The starting design is an antibody Fv against a stress-response A/B barrel domain-containing protein from Streptomyces.

Target sequence: MIRHTVLFRFRPEVDWSDARARAAEAATAGHPDHIEEILGWEFGRNMTERPVAYDFALIGTFADRGAVDRYLVHPDHVRGVELWKEIATWVVADFAVA

Starting design: VH: QVQLVQSGAEVKKPGSSVKVSCKASGGTISRSFVSWVRQAPGQGLEWMGWIVMIYDVANYAQKFQGRVIITADESSNTAYMELNSLKSEDTAVYYCAKEEMGELDQYNQYNGRGLDIWGQGTMVTVSS VL: DIVLTQTPLSLPVSLGDQASISCRSSQSLVYSDGDTDLHWYLQKPGQSPKLLIYKVSNRASGVPDRFSGSGSGTDFTLKISRVEAEDLGVYFCSQAKGLLYTTFGAGTKLELK

Structure prediction before any mutation:
């Protein structure tokens, strides 16, 4: 199984009061309803005030690398990416688990 | 290099369906975005959707959602576009065109370089 | 959806002229990373479209250097430094909002005076 981990950092002028940030969050939250490759889905807003902290975290669970690849091109995921690109940058780590 | 050869012209009646094929030679298109684009006589270009055949994932323009089905057969290196419930307004040349998936960008997303290879086009005429 | 407006719709020229075609987007095409999926195509009479310029300013393989693209945000331009007979046809700009959807401008017909 694969854990797909994403950390999002807002642009300086963006925070959770921005309607675009809430729309991006809602799109991410909705992905399991449309993308059957998603076996597990956990996400949340950063709760700490640390200089190095990102603003939003996502952990997805997938069966294998092929499932992640199909997820990456899935239209619902692509729509979510376009919303996040307007307001944030992000980093990714995918790692194998049993 | 890669060439896309489409099936021949078709004349259809309103209410029927058409299925156009797009066969690649000179290389595989399994890892490409294969788009379908149409052009009515004397008009501009209209994107209908794409497929990635290696993943069997299709995406459709909202206007055609529910009427168009884009499929592929990886073993024959062929993509297909089927348009249902034809109307006279669907009279057009239908092109397939491909775009390399390329490498993932810094956001772990595929980033295309435009539709670099086009088929010759298939004229579909819808008349009663 | 993003609308692309091309001007002019018809551009009469003499061979050897410089030509300039505008494409204006209804929304900014620049993302937070600076990437812009605006492309230019040429469709010669009786032929399929051919890719000329991708991502604003990059010439596709085999495209002569008399073609150049520029612009950012909502305003984009294709220039031809010296029009040749083989350059006649209809020019389309296109945008791809990531992989979500593609739209085309209405086209600019480059034709002899």

Numbering runs sequentially along each chain. Binder residues are marked heavy or light, and all others belong to the target. Every structure and outcome here comes from computation, with no experimental measurement.

The Fv sits along the target's helical stretch from D69 to E86. Heavy F33, V57 and Y110 gather around V73, heavy Y55 hydrogen-bonds to D69, and CDR-H3 reaches past L72 and V81 to the strand bearing W90 and V92. The light chain covers V78 through E86, where light K97 forms a salt bridge. Each step mutates the incumbent, the best design so far.

## Step 1: heavy 107 and 108

With heavy Y107F and N108D, the design ranks better. In CDR-H3, heavy Y107 lay against T89 and W90, with a backbone hydrogen bond to W90. The phenylalanine packs against K85 and W90, whose aliphatic stem and indole suit a nonpolar ring. Heavy 108 moves from V92 to L72. Light S32 and G98 lose backbone hydrogen bonds to K85 and E82, so better packing may outweigh those losses. Both mutations carry forward, with neither earning separate credit.

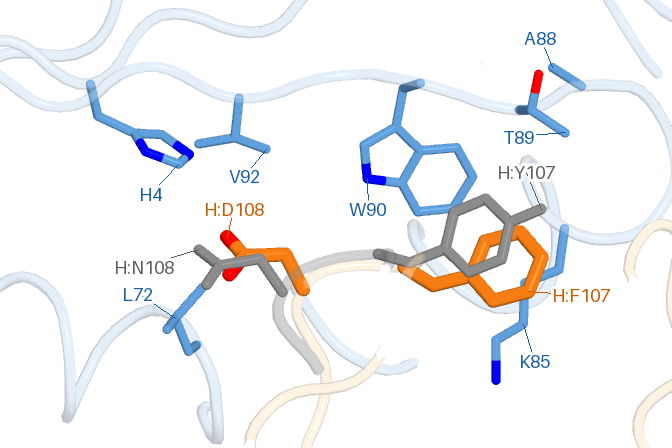
Heavy Y107F and N108D near L72, K85, W90 and V92, with old side chains gray, new ones orange and target residues blue. Throughout, dashed lines are the polar contacts of just the one model drawn; the description keeps to bonds found in a majority of the models.

## Step 2: heavy 109 and light 99

Heavy Q109Y with light L99P is expected to be a far weaker binder. The original side chains rest on V81 and V78, respectively, while the variant cannot be placed reliably. A bulky ring in CDR-H3 or a proline constraining CDR-L3 could each spoil the fit. The incumbent stays.

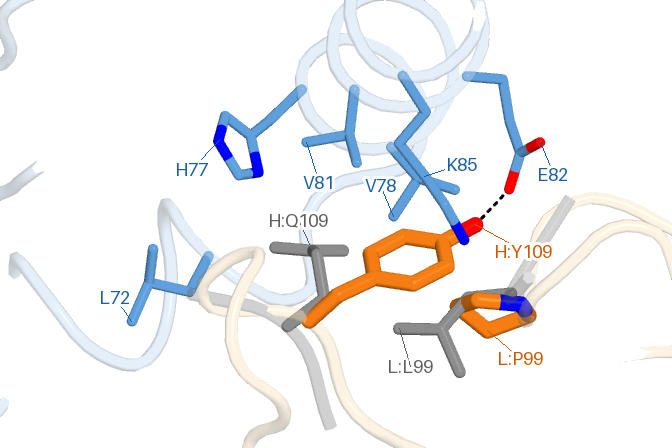
Heavy Q109Y and light L99P near V78 and V81.

## Step 3: heavy 104 and light 97

Pairing heavy L104I with light K97N has a strongly negative predicted effect. Heavy L104 packs against L72, and light K97 lies along E82 while pairing with E86. The variant's pose is uncertain, but asparagine lacks lysine's reach and charge, and isoleucine branches closer to the backbone than leucine. Neither is kept.

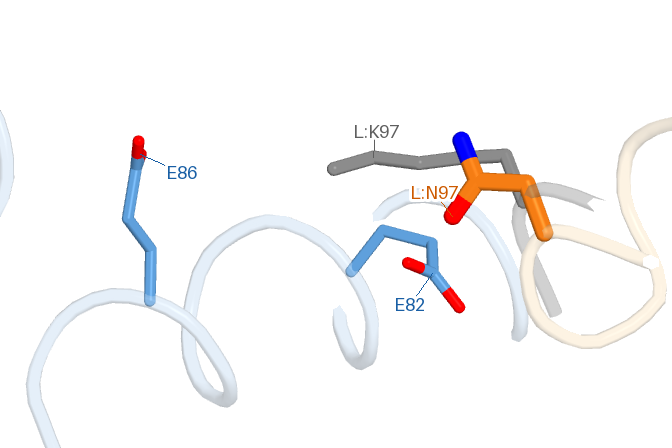
Light K97N beside E82 and E86.

## Step 4: heavy 104 and light 97 again

Heavy L104N and light K97I rank far worse, and are dropped. No dependable pose emerges. The pair puts a polar group where leucine met L72 and a hydrocarbon where lysine met two glutamates. Loss of that positive charge is a plausible cause shared with step 3, although heavy 104 changes both times.

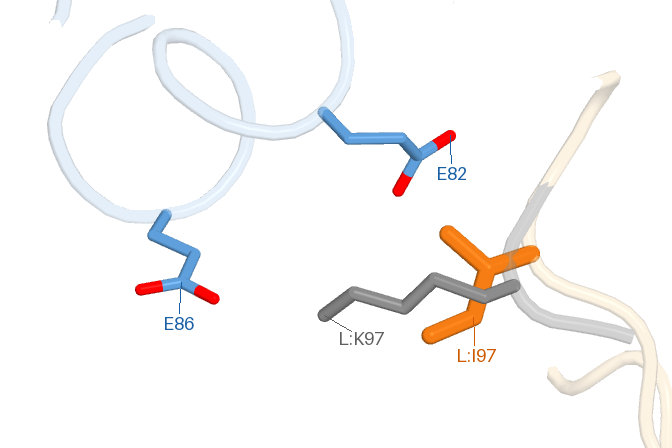
Light K97I near E82 and E86, with the variant laid onto the earlier design's pose.

## Step 5: heavy 108 and light 96

For heavy D108G with light A96S, the predicted effect is sharply negative. Aspartate packed against L72, which glycine only grazes, and glycine may also loosen CDR-H3. Light 96 has no persistent target contact in either form, though it could act indirectly. The incumbent holds.

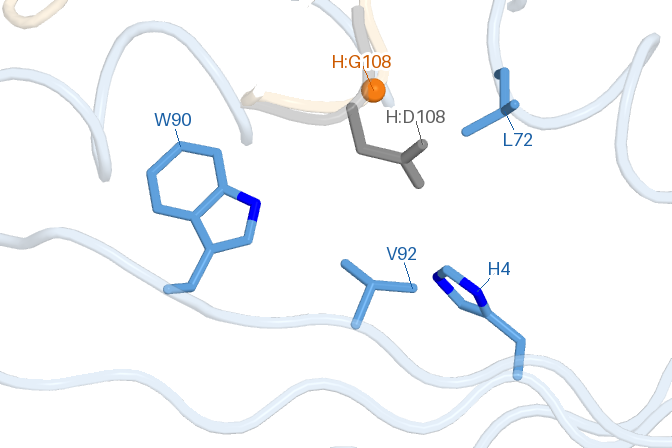
Heavy D108G near H4, L72, W90 and V92.

## Step 6: heavy 55 and light 98

The variant carrying heavy Y55W and light G98I ranks far worse and is set aside. Tryptophan covers D69, R70 and V73, just as tyrosine does in the incumbent. Light G98 only brushed E82, and isoleucine brushes V78 and K85 as well. Heavy V57 gains contact with R70, and light L99 with V73. These contacts do not explain the decline, though the added bulk may fit poorly.

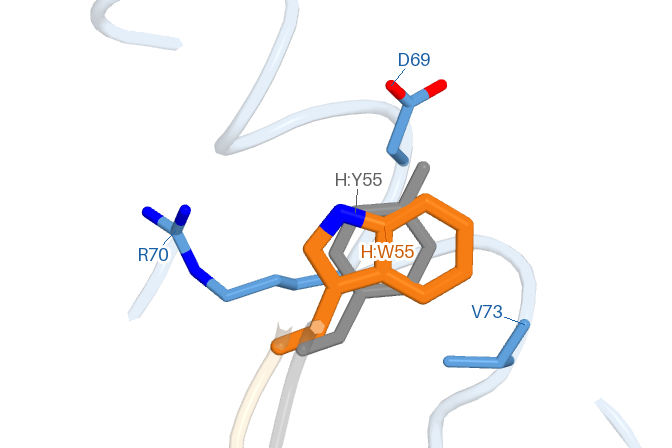
Heavy Y55W against D69, R70 and V73.

## Step 7: heavy 108 and 112

Heavy D108G with G112L is expected to be a much weaker binder, so the incumbent remains. Heavy D108 rested on L72, heavy G112 had no regular target contact, and the variant has no trustworthy pose. A second decline with heavy D108G suggests that the aspartate supports packing or loop shape.

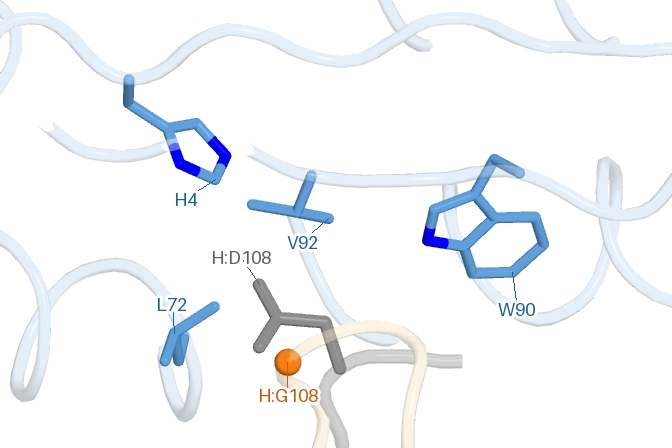
Heavy D108G in the vicinity of L72, W90 and V92.

## Step 8: heavy 55 and 112

Combining heavy Y55F with G112L gives a strongly positive predicted effect. In CDR-H2, phenylalanine keeps the packing on D69 and V73 but leaves R70. Removing the hydroxyl may spare the cost of burying a polar group. Heavy 112 still makes no lasting target contact, so any benefit from leucine probably comes through the shape of CDR-H3. Their contributions cannot be separated, but heavy G112L evidently need not be harmful. Both join the incumbent.

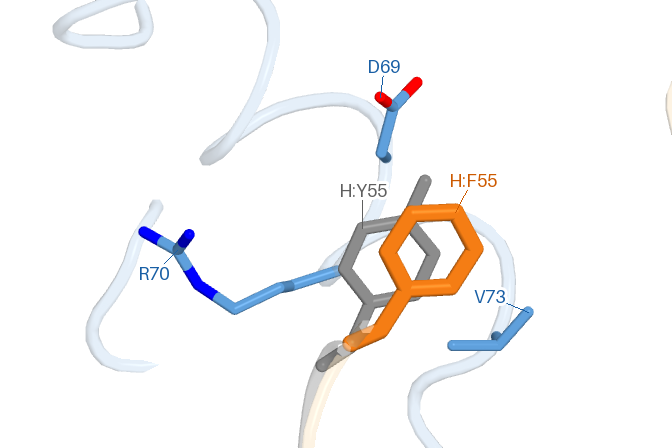
Heavy Y55F beside D69, R70 and V73.

## Step 9: heavy 59 and light 32

Heavy N59V plus light S32T ranks far worse than the new incumbent. Valine still meets P75, as asparagine did. In CDR-L1, light S32 hydrogen-bonds to the loop residue R11, whereas threonine only packs against it. Threonine retains a hydroxyl, but its methyl group may prevent the same geometry. Both are discarded.

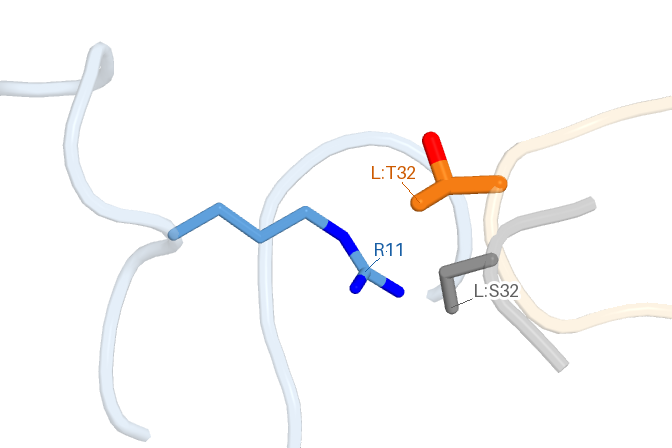
Light S32T next to R11.

## Step 10: heavy 57 and light 97

A much weaker binder is expected from heavy V57E with light K97R. The pose shifts, and heavy 57 trades R70 and V73 for H34 and H74, hydrogen-bonding to H34 but bringing its negative charge near D76. Arginine preserves the E86 salt bridge without lysine's packing on E82. Heavy F55 loses D69, heavy N59 loses P75, and light S32 loses its bond to R11. Charge repulsion and displacement plausibly outweigh the new bond, and the incumbent stands.

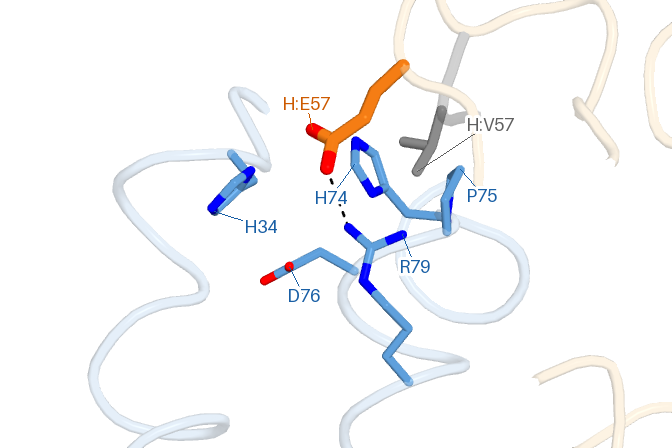
Heavy V57E near H34, H74 and D76, with the old binder laid onto the new pose.

## Step 11: light 31 and 98

Light Y31L with G98A ranks worse and is not retained. Light 31 swaps a glancing contact with E82 for one with K85. Alanine packs on E82 more fully than glycine, and light L99 reaches V73. However, the light S32 bond to R11 and the light K97 salt bridge to E86 both disappear, probably costing more than the packing returns.

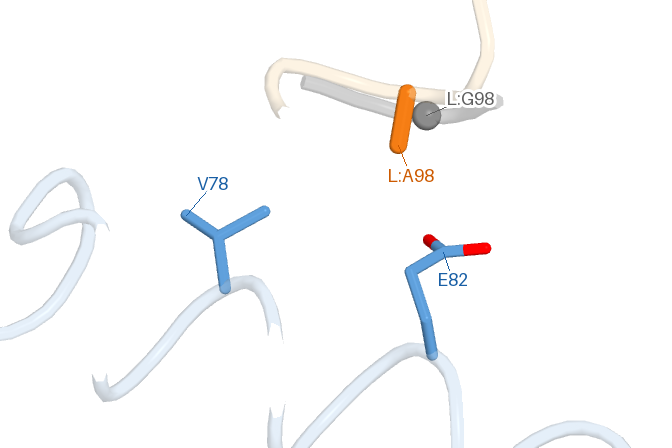
Light G98A near V78 and E82.

## Step 12: light 98 and 99

The predicted effect of light G98D and L99P is heavily negative. Aspartate loses glycine's faint contact with E82, perhaps through repulsion. Proline keeps leucine's contact with V78 and adds E82, but light L100 comes away from both. Heavy Q109 also loses its hydrogen bond to the L72 backbone. A distorted CDR-L3 could account for this, and the incumbent is unchanged.

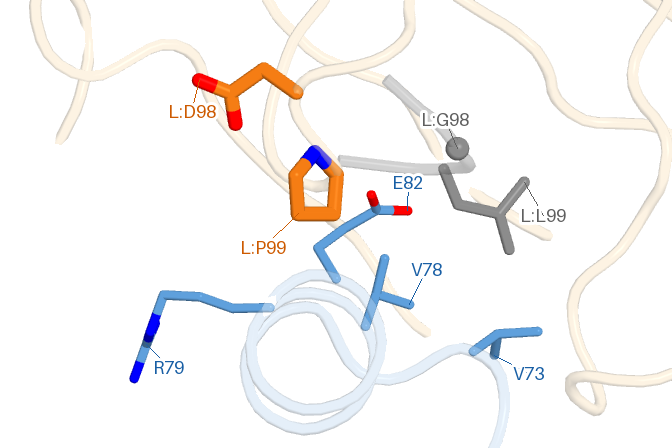
Light G98D and L99P near V78, R79 and E82.

## Step 13: heavy 29 and 107

With heavy I29F and F107Y, the design ranks about the same. Heavy 29, in CDR-H1, makes no steady target contact before or after. The restored tyrosine keeps K85 and W90 and adds a hydrogen bond to R11, suggesting that the ring matters more than the hydroxyl. Neither mutation is adopted.

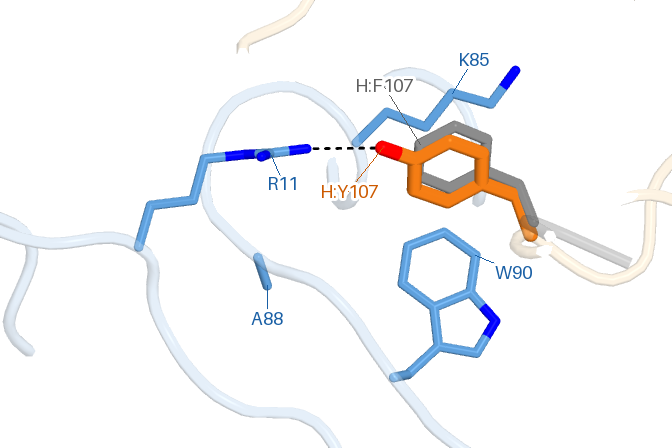
Heavy F107Y among R11, K85 and W90.

## Step 14: light 100 and 101

Light L100F with Y101T is expected to be a far weaker binder. Leucine nestles against V78, R79 and E82, while phenylalanine merely skims V78, perhaps because a rigid ring cannot follow that surface. Light 101 has no consistent target contact either way, but its tyrosine may support the loop. The incumbent keeps its place.

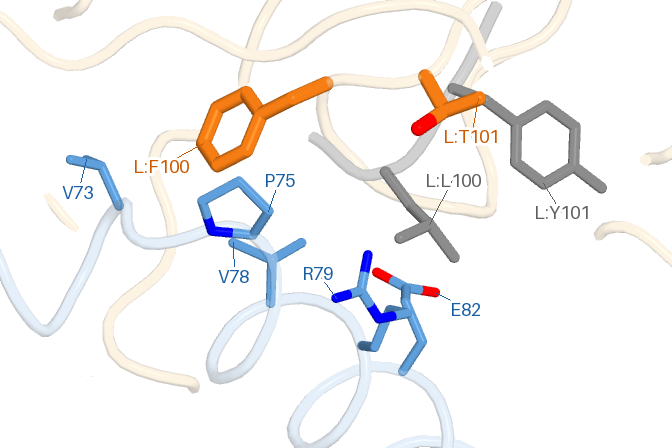
Light L100F and Y101T near V78, R79 and E82.

## Step 15: heavy 59 and 109

For heavy N59M with Q109S, the predicted effect is negative. Methionine extends the packing from P75 to V78. Serine, however, appears too short to replace glutamine, losing both V81 and the hydrogen bond to the L72 backbone. That loss probably dominates, and neither mutation is kept.

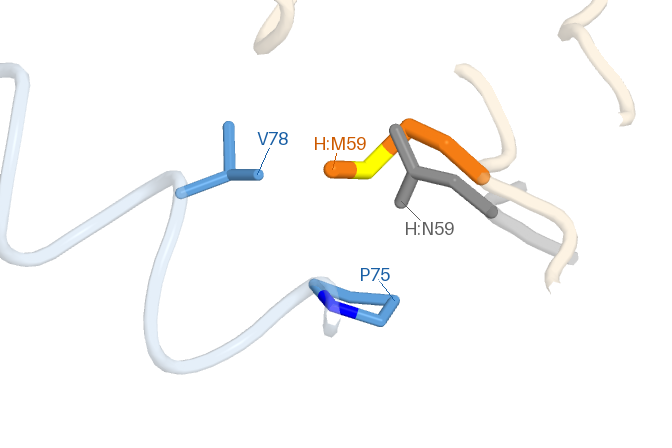
Heavy N59M against P75 and V78.

## What the predictions favor

The best design comes from step 8 and carries heavy Y55F, Y107F, N108D and G112L. It ranks far better than the start, and its interface is modelled with confidence.

Final design: VH: QVQLVQSGAEVKKPGSSVKVSCKASGGTISRSFVSWVRQAPGQGLEWMGWIVMIFDVANYAQKFQGRVIITADESSNTAYMELNSLKSEDTAVYYCAKEEMGELDQFDQYNLRGLDIWGQGTMVTVSS VL: DIVLTQTPLSLPVSLGDQASISCRSSQSLVYSDGDTDLHWYLQKPGQSPKLLIYKVSNRASGVPDRFSGSGSGTDFTLKISRVEAEDLGVYFCSQAKGLLYTTFGAGTKLELK

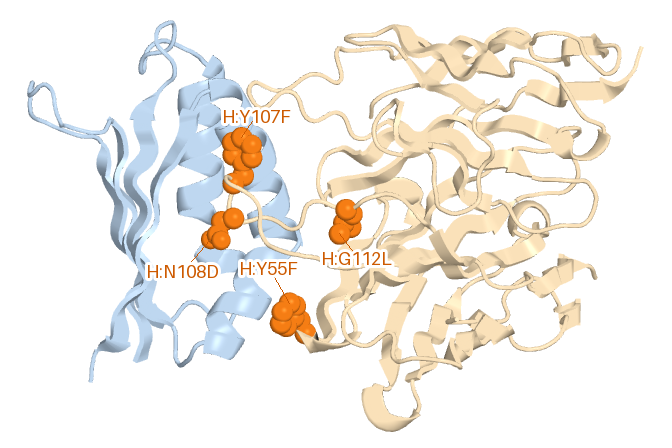
The whole final complex, with the target pale blue, the binder pale orange and side chains that differ from the start as orange spheres.

The predictions favor close nonpolar packing along the target's helical face. V73 is covered by heavy W50, F55, V57 and Y110, L72 by heavy L104 and D108, and V78 by light L99 and L100. Heavy N59 meets P75, and either phenylalanine or tyrosine at heavy 107 appears to suit K85 and W90. Heavy L112 belongs to the favored combination despite lacking steady target contact.

The polar positions seem to need precise reach: lysine at light 97 for E82 and E86, glutamine at heavy 109 for the L72 backbone, and serine at light 32 for R11.

Because mutations come in pairs, the cautions are inferences. The predictions disfavor glycine at heavy 108, proline at light 99, replacing glycine at light 98, acidic side chains near D76 or E82, and larger rings at heavy 55 or light 100. Above all, they argue against adding contacts at the expense of the existing polar ones.